Nanobody design against a FeoA-like domain

The starting design was a 126-residue nanobody that sat, mainly through its CDR3 loop, against the helices and neighbouring strands of a FeoA-like domain protein from Eggerthellaceae. All structures and outcomes described here came from computer models and have not been checked by experiment.

Target sequence: MGDEVMVLSEVKKNGVYHVKHLDGSDDLNRHLENLGFVPGESVTVVSRIAGNVIVNVKGSRVALSSELARNIVI

Starting nanobody: QVQLVESGGGLVQAGGSLRLSCAASGRIFSLLALGWFRQAQGKEREFVATISPIDGSTYYTNSVKGRFTISRDDATNTVYLQMNSLKPEDTAIYYCAAWLFVNLDHPYSSSDAHYWGQGTQVTVSS

Backbone model:
Amino acid sequence: MGDEVMVLSEVKKNGVYHVKHLDGSDDLNRHLENLGFVPGESVTVVSRIAGNVIVNVKGSRVALSSELARNIVI
Amino acid sequence: QVQLVESGGGLVQAGGSLRLSCAASGRIFSLLALGWFRQAQGKEREFVATISPIDGSTYYTNSVKGRFTISRDDATNTVYLQMNSLKPEDTAIYYCAAWLFVNLDHPYSSSDAHYWGQGTQVTVSS
Repeated sequence: MGDEVMVLSEVKKNGVYHVKHLDGSDDLNRHLENLGFVPGESVTVVSRIAGNVIVNVKGSRVALSSELARNIVI
Repeated sequence: QVQLVESGGGLVQAGGSLRLSCAASGRIFSLLALGWFRQAQGKEREFVATISPIDGSTYYTNSVKGRFTISRDDATNTVYLQMNSLKPEDTAIYYCAAWLFVNLDHPYSSSDAHYWGQGTQVTVSS
């Protein structure tokens, strides 16, 4: 059993989190990095429903599906 | 890595109906939204319809409201556009588009779309 990993789709509270790394394919990670999901970047979770999130990142308000958000390790 | 494949276009008389399909293939974890654009000869590509993967809410450009219906089948990652009461003005190449994420300041903009299909021709004769 490895260390516990938390992904953005699993957060239980709104608030500020920080990106550790991305777990997606290279193509998916590049799209996320271009949006601002890079190690150390702060991500503010504004709203959550069933693992889907609305976040502020790099000054943009963005809706992410749970399937996309599970690739963002915090 | 994602392919979008449209089908269902063709020639139809005014007042008729067509159903377009767009199937997503390849490795895709989720689509935040799937939608349709169209481009008539000599015109810019324009938004037609979108459907949210989160709550299923739909949005249509005004010229198609009440005539077109977008729907999705999440089991097959397929989006449909049911086009009823077709008019010659609906003649265009119809493109499927997908957004991995939606920037809420300019949602469903064509410049933000991450994947596009090759297009399917719809021709409505008078």

Residues are numbered sequentially along each chain, rather than by an antibody scheme. On the target's helical side, the binder's Leu100 lay against Leu28 and His31, its His114 also met His31, and its Tyr115 hydrogen-bonded to Asp27. Binder Phe101 occupied a largely hydrophobic patch formed by target His31, Leu35, Val62, Leu64 and Leu68. Along a target strand, binder Val102 and Leu104 made backbone hydrogen bonds with Ala63 and Arg61, respectively. From CDR2, binder Ile54 rested on target Asn52.

Each step made substitutions in the template, the best design up to that point, and was compared with it.

1. L100Q, F101Y and L104I changed three CDR3 residues: Leu100 on the target's helix, Phe101 in its hydrophobic patch, and Leu104 against its Ile54, Arg61 and Ala63. The modelled interface deteriorated, and the template was kept. The variant could not be placed reliably. Bringing an amide and a hydroxyl up to mostly nonpolar surface may have been costly, since polar groups need partners once they leave water.

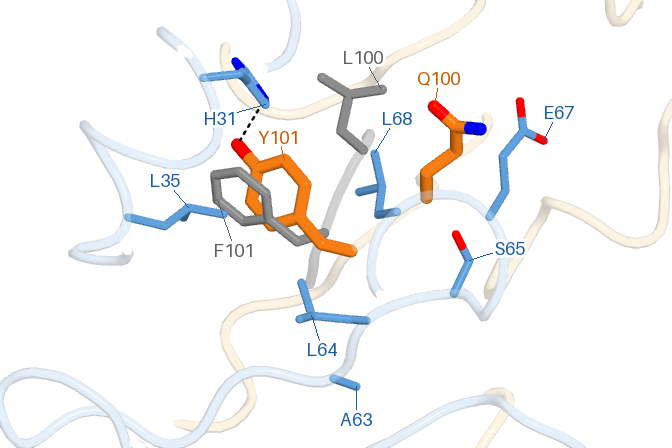
F101Y and L100Q near target His31, Leu35, Leu64 and Leu68, with old side chains gray, new ones orange and target residues blue. Throughout, dashed lines are the polar contacts of just the one model drawn; the discussion ignores those that don't recur across predictions.

2. S30I replaced a CDR1 serine that grazed target Glu67, and V102I enlarged the CDR3 residue bonded to target Ala63. The pair came out ahead in the prediction and entered the template. Both contacts stayed as they were, so they did not explain the gain. Isoleucine does share valine's β-branching, which suits an extended backbone, while offering more nonpolar surface.

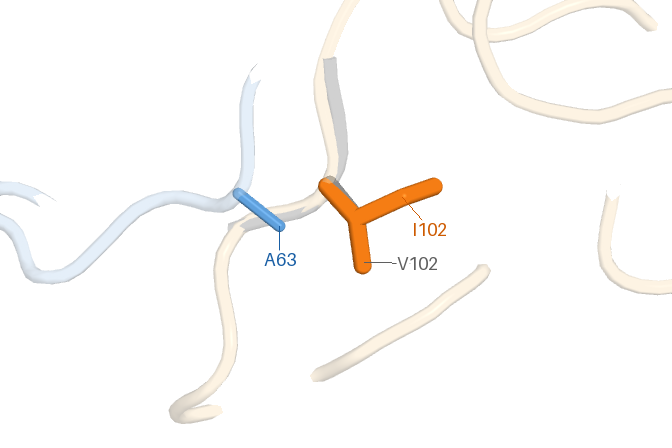
V102I beside target Ala63.

3. L32I altered a CDR1 leucine lying on target Ala63, Leu64 and Ser65, while L100F altered the leucine on target Leu28 and His31. Together they were predicted to be very harmful and were dropped. No dependable binding mode emerged. A rigid ring at position 100 may have fitted poorly, but its effect could not be separated from that of Ile32.

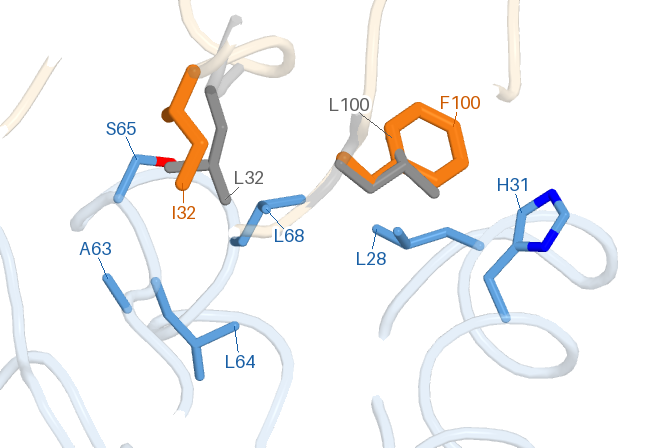
L100F and L32I near target Leu28, His31, Ala63, Leu64 and Ser65.

4. I54V shortened the CDR2 residue that now only brushed target Asn52. L104R replaced the leucine packed against target Ile54 and Arg61. This variant fell far behind the template, and its placement was uncertain. A plausible cause was the new positive charge beside the target's own arginine.

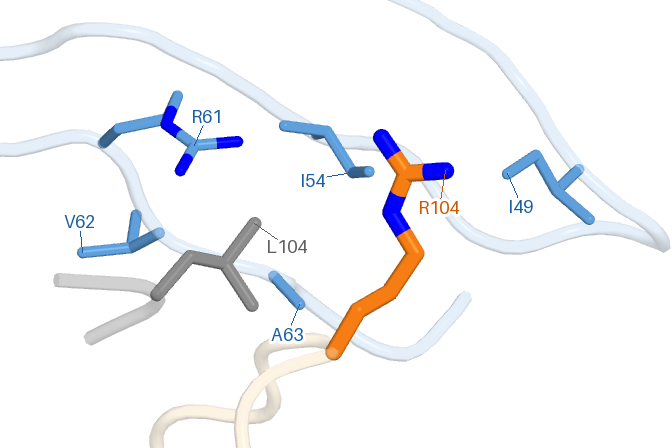
L104R near target Ile54, Arg61 and Ala63, with the variant overlaid on the template's pose.

5. L31S, L104G and H114S each shrank a binder side chain. Leu31 had lightly touched target Ser65 and Glu67, Leu104 had covered target Ile54 and Arg61, and His114 had met target His31. The modelled interface deteriorated sharply, with no trustworthy pose. Lost packing probably contributed, and glycine may also have loosened a stretch of backbone that bonded to the target.

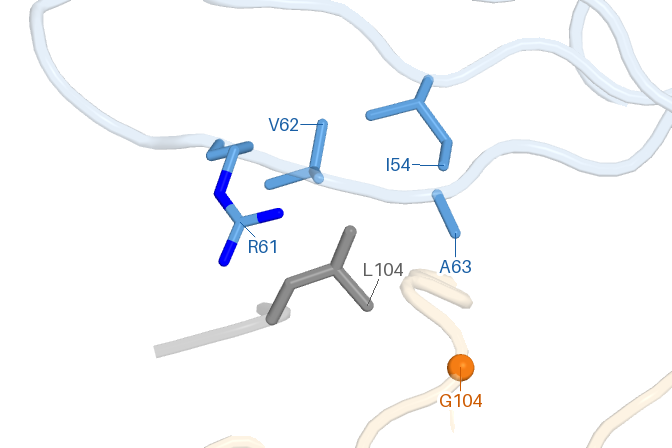
L104G near target Ile54, Arg61 and Ala63, superposed on the template's pose.

6. I54S made the CDR2 residue near target Asn52 small and polar, and L104I reshaped the side chain on target Ile54 and Arg61. The combination was predicted to be harmless but no real advance, so the template stayed. Binder Ser54 found no lasting partner. Ile104 kept its backbone bond and packing with target Arg61 but lost target Ile54, while binder Asp105 now packed on Arg61. A similar aliphatic residue thus seemed tolerable at 104, which pointed to the other two substitutions as the likelier trouble in step 1.

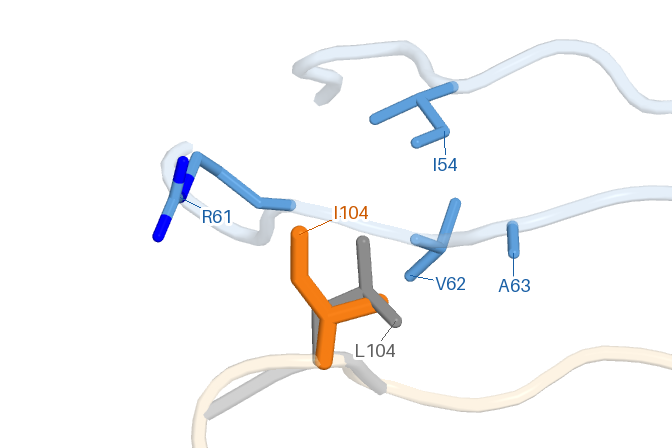
L104I beside target Ile54, Arg61, Val62 and Ala63.

7. L31I, F101L and D105Q changed the binder's light contact with target Ser65 and Glu67, its ring on target His31, Leu35, Leu64 and Leu68, and its aspartate at the edge of target Arg61. The result came out well behind in the prediction, without a settled position on the target. Leucine may have been too small to fill the space left by phenylalanine.

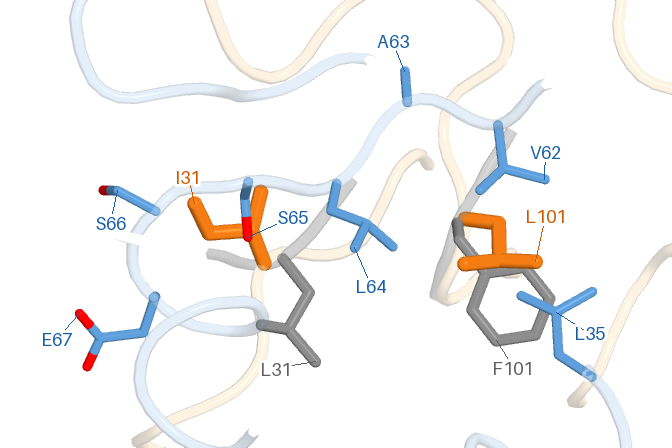
F101L and L31I near target Leu35, Leu64, Ser65 and Glu67, shown on the template's pose.

8. L31I again changed the CDR1 residue near target Ser65 and Glu67. With it came A33S, at a position with no persistent target contact, and I102V, which restored the original residue opposite target Ala63. The set was predicted to be harmful and was discarded. Neither Ile31 nor Ser33 held a contact, while Val102 kept the backbone bond. Like step 2, this fitted a preference for isoleucine at 102 without isolating it.

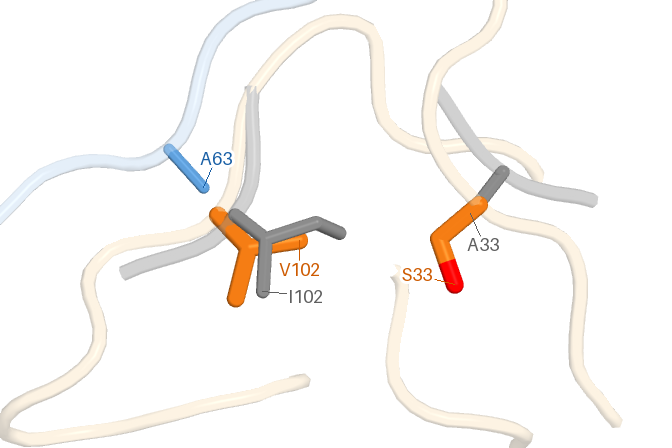
I102V and A33S, with target Ala63.

9. F101L and I102L put leucines in place of the ring in the hydrophobic patch and its neighbour, which bonded to target Ala63. The modelled interface deteriorated greatly, and no reliable complex was obtained. Both residues remained hydrophobic, so shape probably mattered: one had lost its flat ring, the other its β-branch.

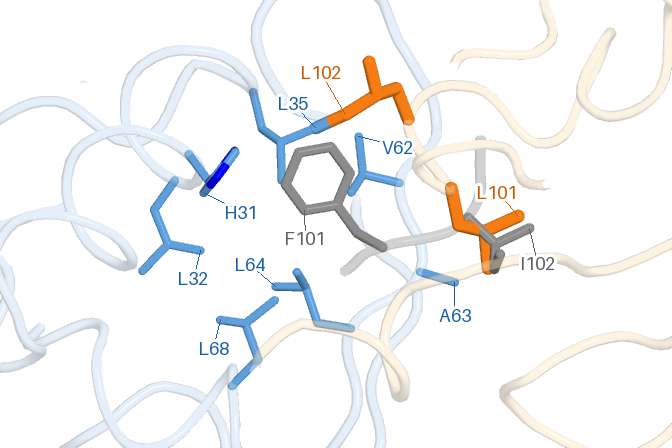
F101L and I102L among target His31, Leu35, Val62, Ala63, Leu64 and Leu68.

10. L100I, D105S and Y115N all fell in CDR3. Leu100 had rested on target Leu28 and His31, Asp105 had skimmed target Arg61, and Tyr115 had hydrogen-bonded to target Asp27 and His31. The variant came out far behind, leaving its contacts uncertain. Asparagine can form hydrogen bonds, but it may have been too short to reach the tyrosine's partners.

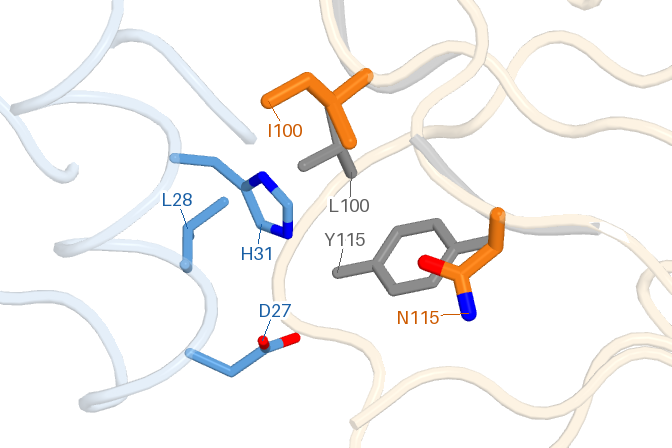
L100I and Y115N near target Asp27, Leu28 and His31, overlaid on the template's pose.

11. I102K and L104M replaced the two binder residues whose backbones paired with target Ala63 and Arg61. They were predicted to be strongly harmful, and the model found no convincing fit. Long, flexible side chains, one of them charged, may have supported that pairing less well than compact branched ones.

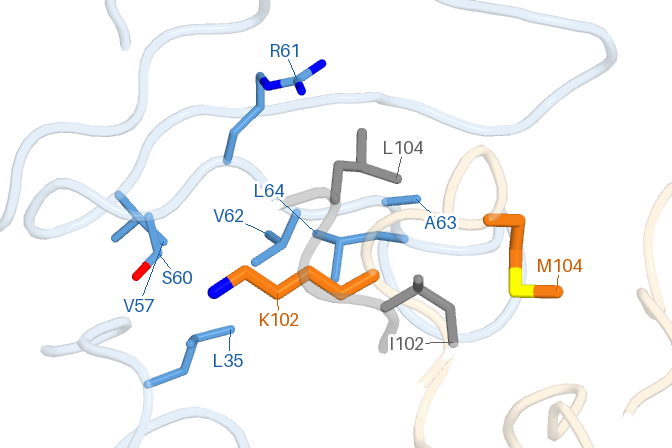
L104M and I102K along target Arg61, Val62 and Ala63, with the variant placed on the template's pose.

12. D105Y exchanged the aspartate near target Arg61 for an aromatic residue, and Y115F removed the hydroxyl from the tyrosine bonded to target Asp27 and His31. A large deterioration followed in the model, with no well-defined pose. Losing either that hydroxyl or a negative charge near the arginine could have been responsible.

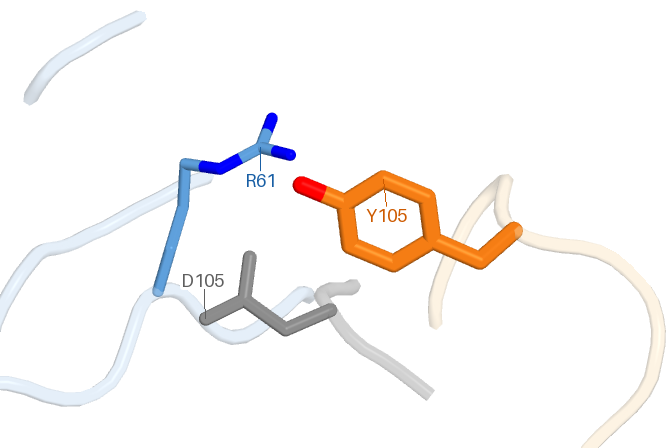
D105Y beside target Arg61, superposed on the template's pose.

13. I30S returned the CDR1 residue near target Glu67 to serine, and H106G changed a CDR3 histidine with no regular target contact. The pair fell far behind in the prediction and could not be positioned with confidence. Such sparse contacts did not account for the loss, though glycine may have made the loop more mobile.

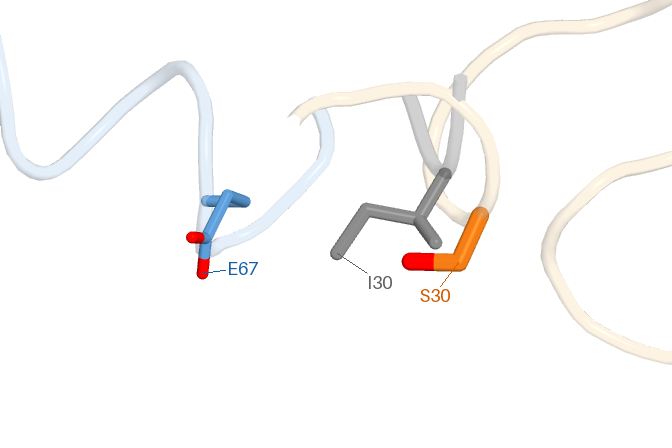
I30S near target Glu67, shown on the template's pose.

14. L100I, I102F and H114E altered the binder residues on target Leu28 and His31, opposite target Ala63, and against target His31, respectively. The modelled interface deteriorated severely, and the binding mode was unresolved. A changed branch point, a bulky ring and a new charge were all possible causes, and this step could not distinguish them.

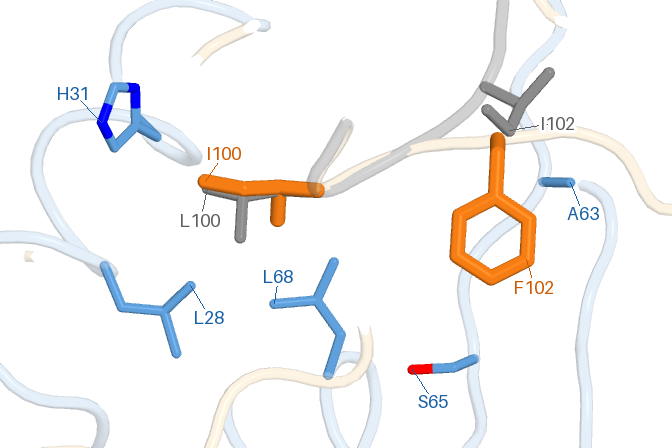
I102F and L100I near target Leu28, His31 and Ala63, overlaid on the template's pose.

15. I30S, near target Glu67, was paired with N103P, at a CDR3 residue loosely touching target Ser60, Arg61 and Val62. This was predicted to be very harmful, and again no pose was dependable. Proline restricts the backbone and lacks an amide hydrogen, so it may have distorted the segment between the two strand-pairing residues.

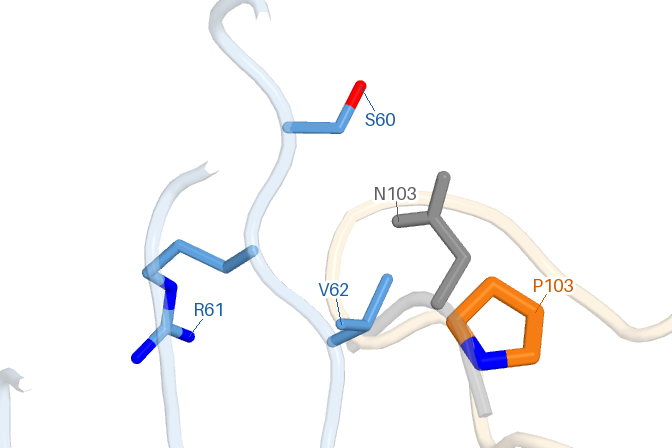
N103P beside target Ser60, Arg61 and Val62.

16. L31Y, D105I and Y115K replaced the binder's slight contacts with target Ser65, Glu67 and Arg61, along with its hydrogen bonds to target Asp27 and His31. The variant came out far behind and had no secure placement. Lysine might in principle pair with Asp27, but nothing here suggested that it could stand in for the tyrosine.

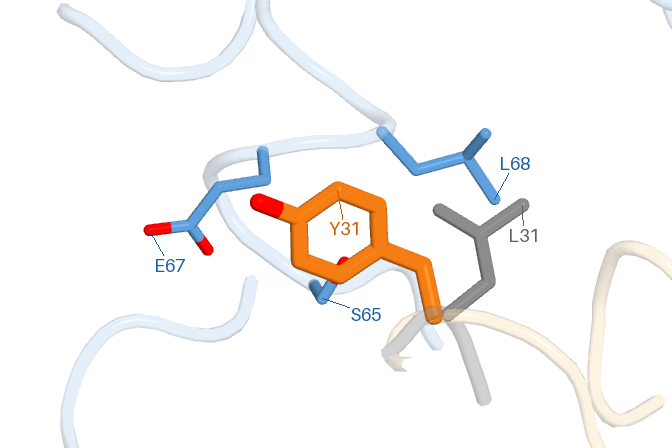
L31Y near target Ser65, Glu67 and Leu68.

17. L31F and L32I changed the CDR1 leucines that grazed target Ser65 and Glu67 and lay on target Ala63, Leu64 and Ser65, respectively. I54S changed the CDR2 residue near target Asn52. The modelled interface improved greatly, and all three entered the template.

Phe31 itself only brushed target Ser65. Ile32 packed on target Asn52, Ala63 and Leu64, and Ser54 hydrogen-bonded to target Asn52 and the backbone of Ala50. Elsewhere, binder Arg27 gained a salt bridge with target Glu67, the backbone of binder Phe29 bonded to target Ser65, and binder Ile30 reached target Leu68, which Phe101 gave up. CDR1 seemed to have settled into a closer fit. Since L32I and I54S had appeared without a gain in steps 3 and 6, the benefit may have depended on the combination.

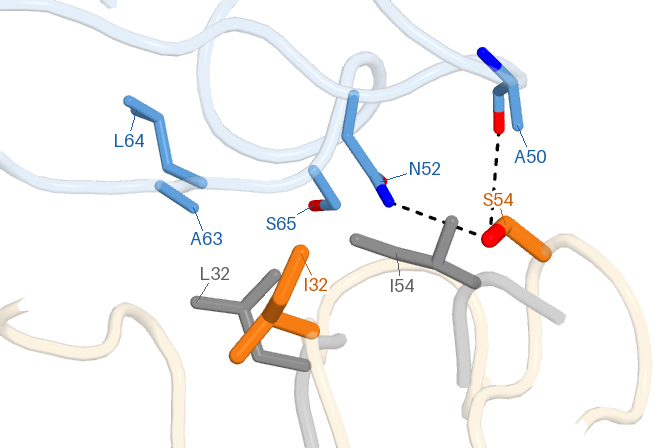
L32I and I54S near target Ala50, Asn52, Ala63, Leu64 and Ser65.

18. I32L reversed the substitution on target Asn52, Ala63 and Leu64. L100W enlarged the residue on target Leu28, His31 and Leu68, and Y115F removed the hydroxyl from the tyrosine bonded to target Asp27. The variant came out far behind in the prediction and was set aside.

Trp100 kept the leucine's partners and added a hydrogen bond to target His31, and Phe31 gained target Glu67. However, Leu32 lost steady contact, and Phe115 merely brushed target His31. The binder's Arg27 salt bridge, Phe29 backbone bond and Ile30 contact with target Leu28 also disappeared. The local gains apparently could not offset a wider loosening of CDR1 and the lost bond to Asp27.

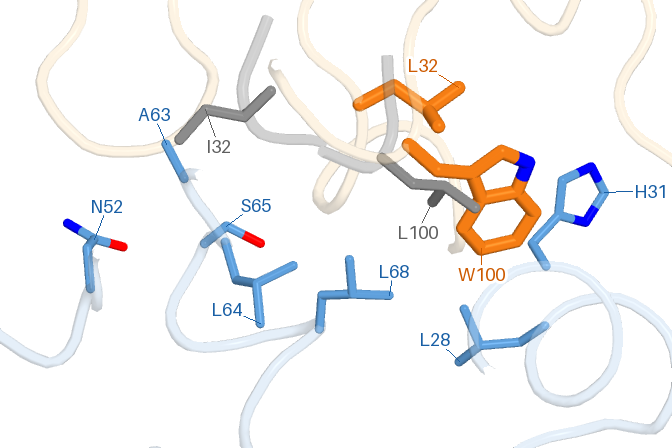
L100W and I32L near target Leu28, His31, Asn52, Ala63 and Leu64.

The best design overall was that of step 17, carrying S30I, L31F, L32I, I54S and V102I. It came out far ahead of the start, with a confidently predicted interface.

Final nanobody: QVQLVESGGGLVQAGGSLRLSCAASGRIFIFIALGWFRQAQGKEREFVATISPSDGSTYYTNSVKGRFTISRDDATNTVYLQMNSLKPEDTAIYYCAAWLFINLDHPYSSSDAHYWGQGTQVTVSS

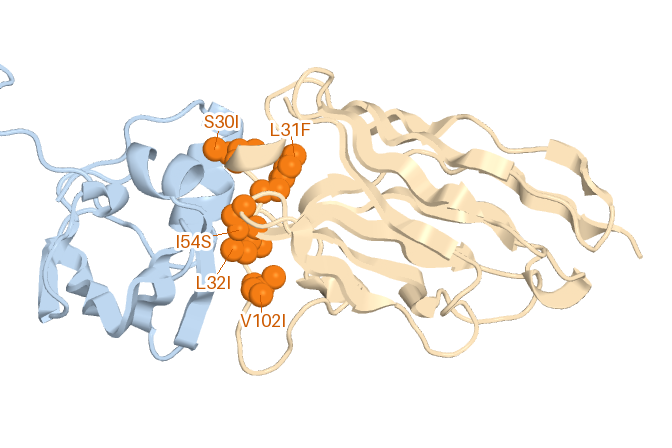
The whole final complex, with the target pale blue, the binder pale orange and side chains that differ from the start as orange spheres.

Because substitutions were always made in groups, the preferences at single positions remain inferences. The predictions favored a CDR3 with Leu100 against target Leu28, His31 and Leu68, and Phe101 against target His31, Leu32, Leu35, Val62 and Leu64. Along the target strand, they favored isoleucine at binder position 102 and leucine, or perhaps isoleucine, at 104, with backbone bonds to Ala63 and Arg61. Binder His114 and Tyr115 completed the contact with target His31 and Asp27.

Outside CDR3, they favored Ile30, Phe31 and Ile32 together with a small hydrogen-bonding Ser54. In that setting, CDR1 engaged target Ser65 and Glu67, and CDR2 engaged target Ala50 and Asn52. The predictions argued against polar or bulkier residues at binder position 100, replacing Phe101 or Tyr115, and placing positive charge, glycine or proline in the strand-pairing segment from 102 to 104.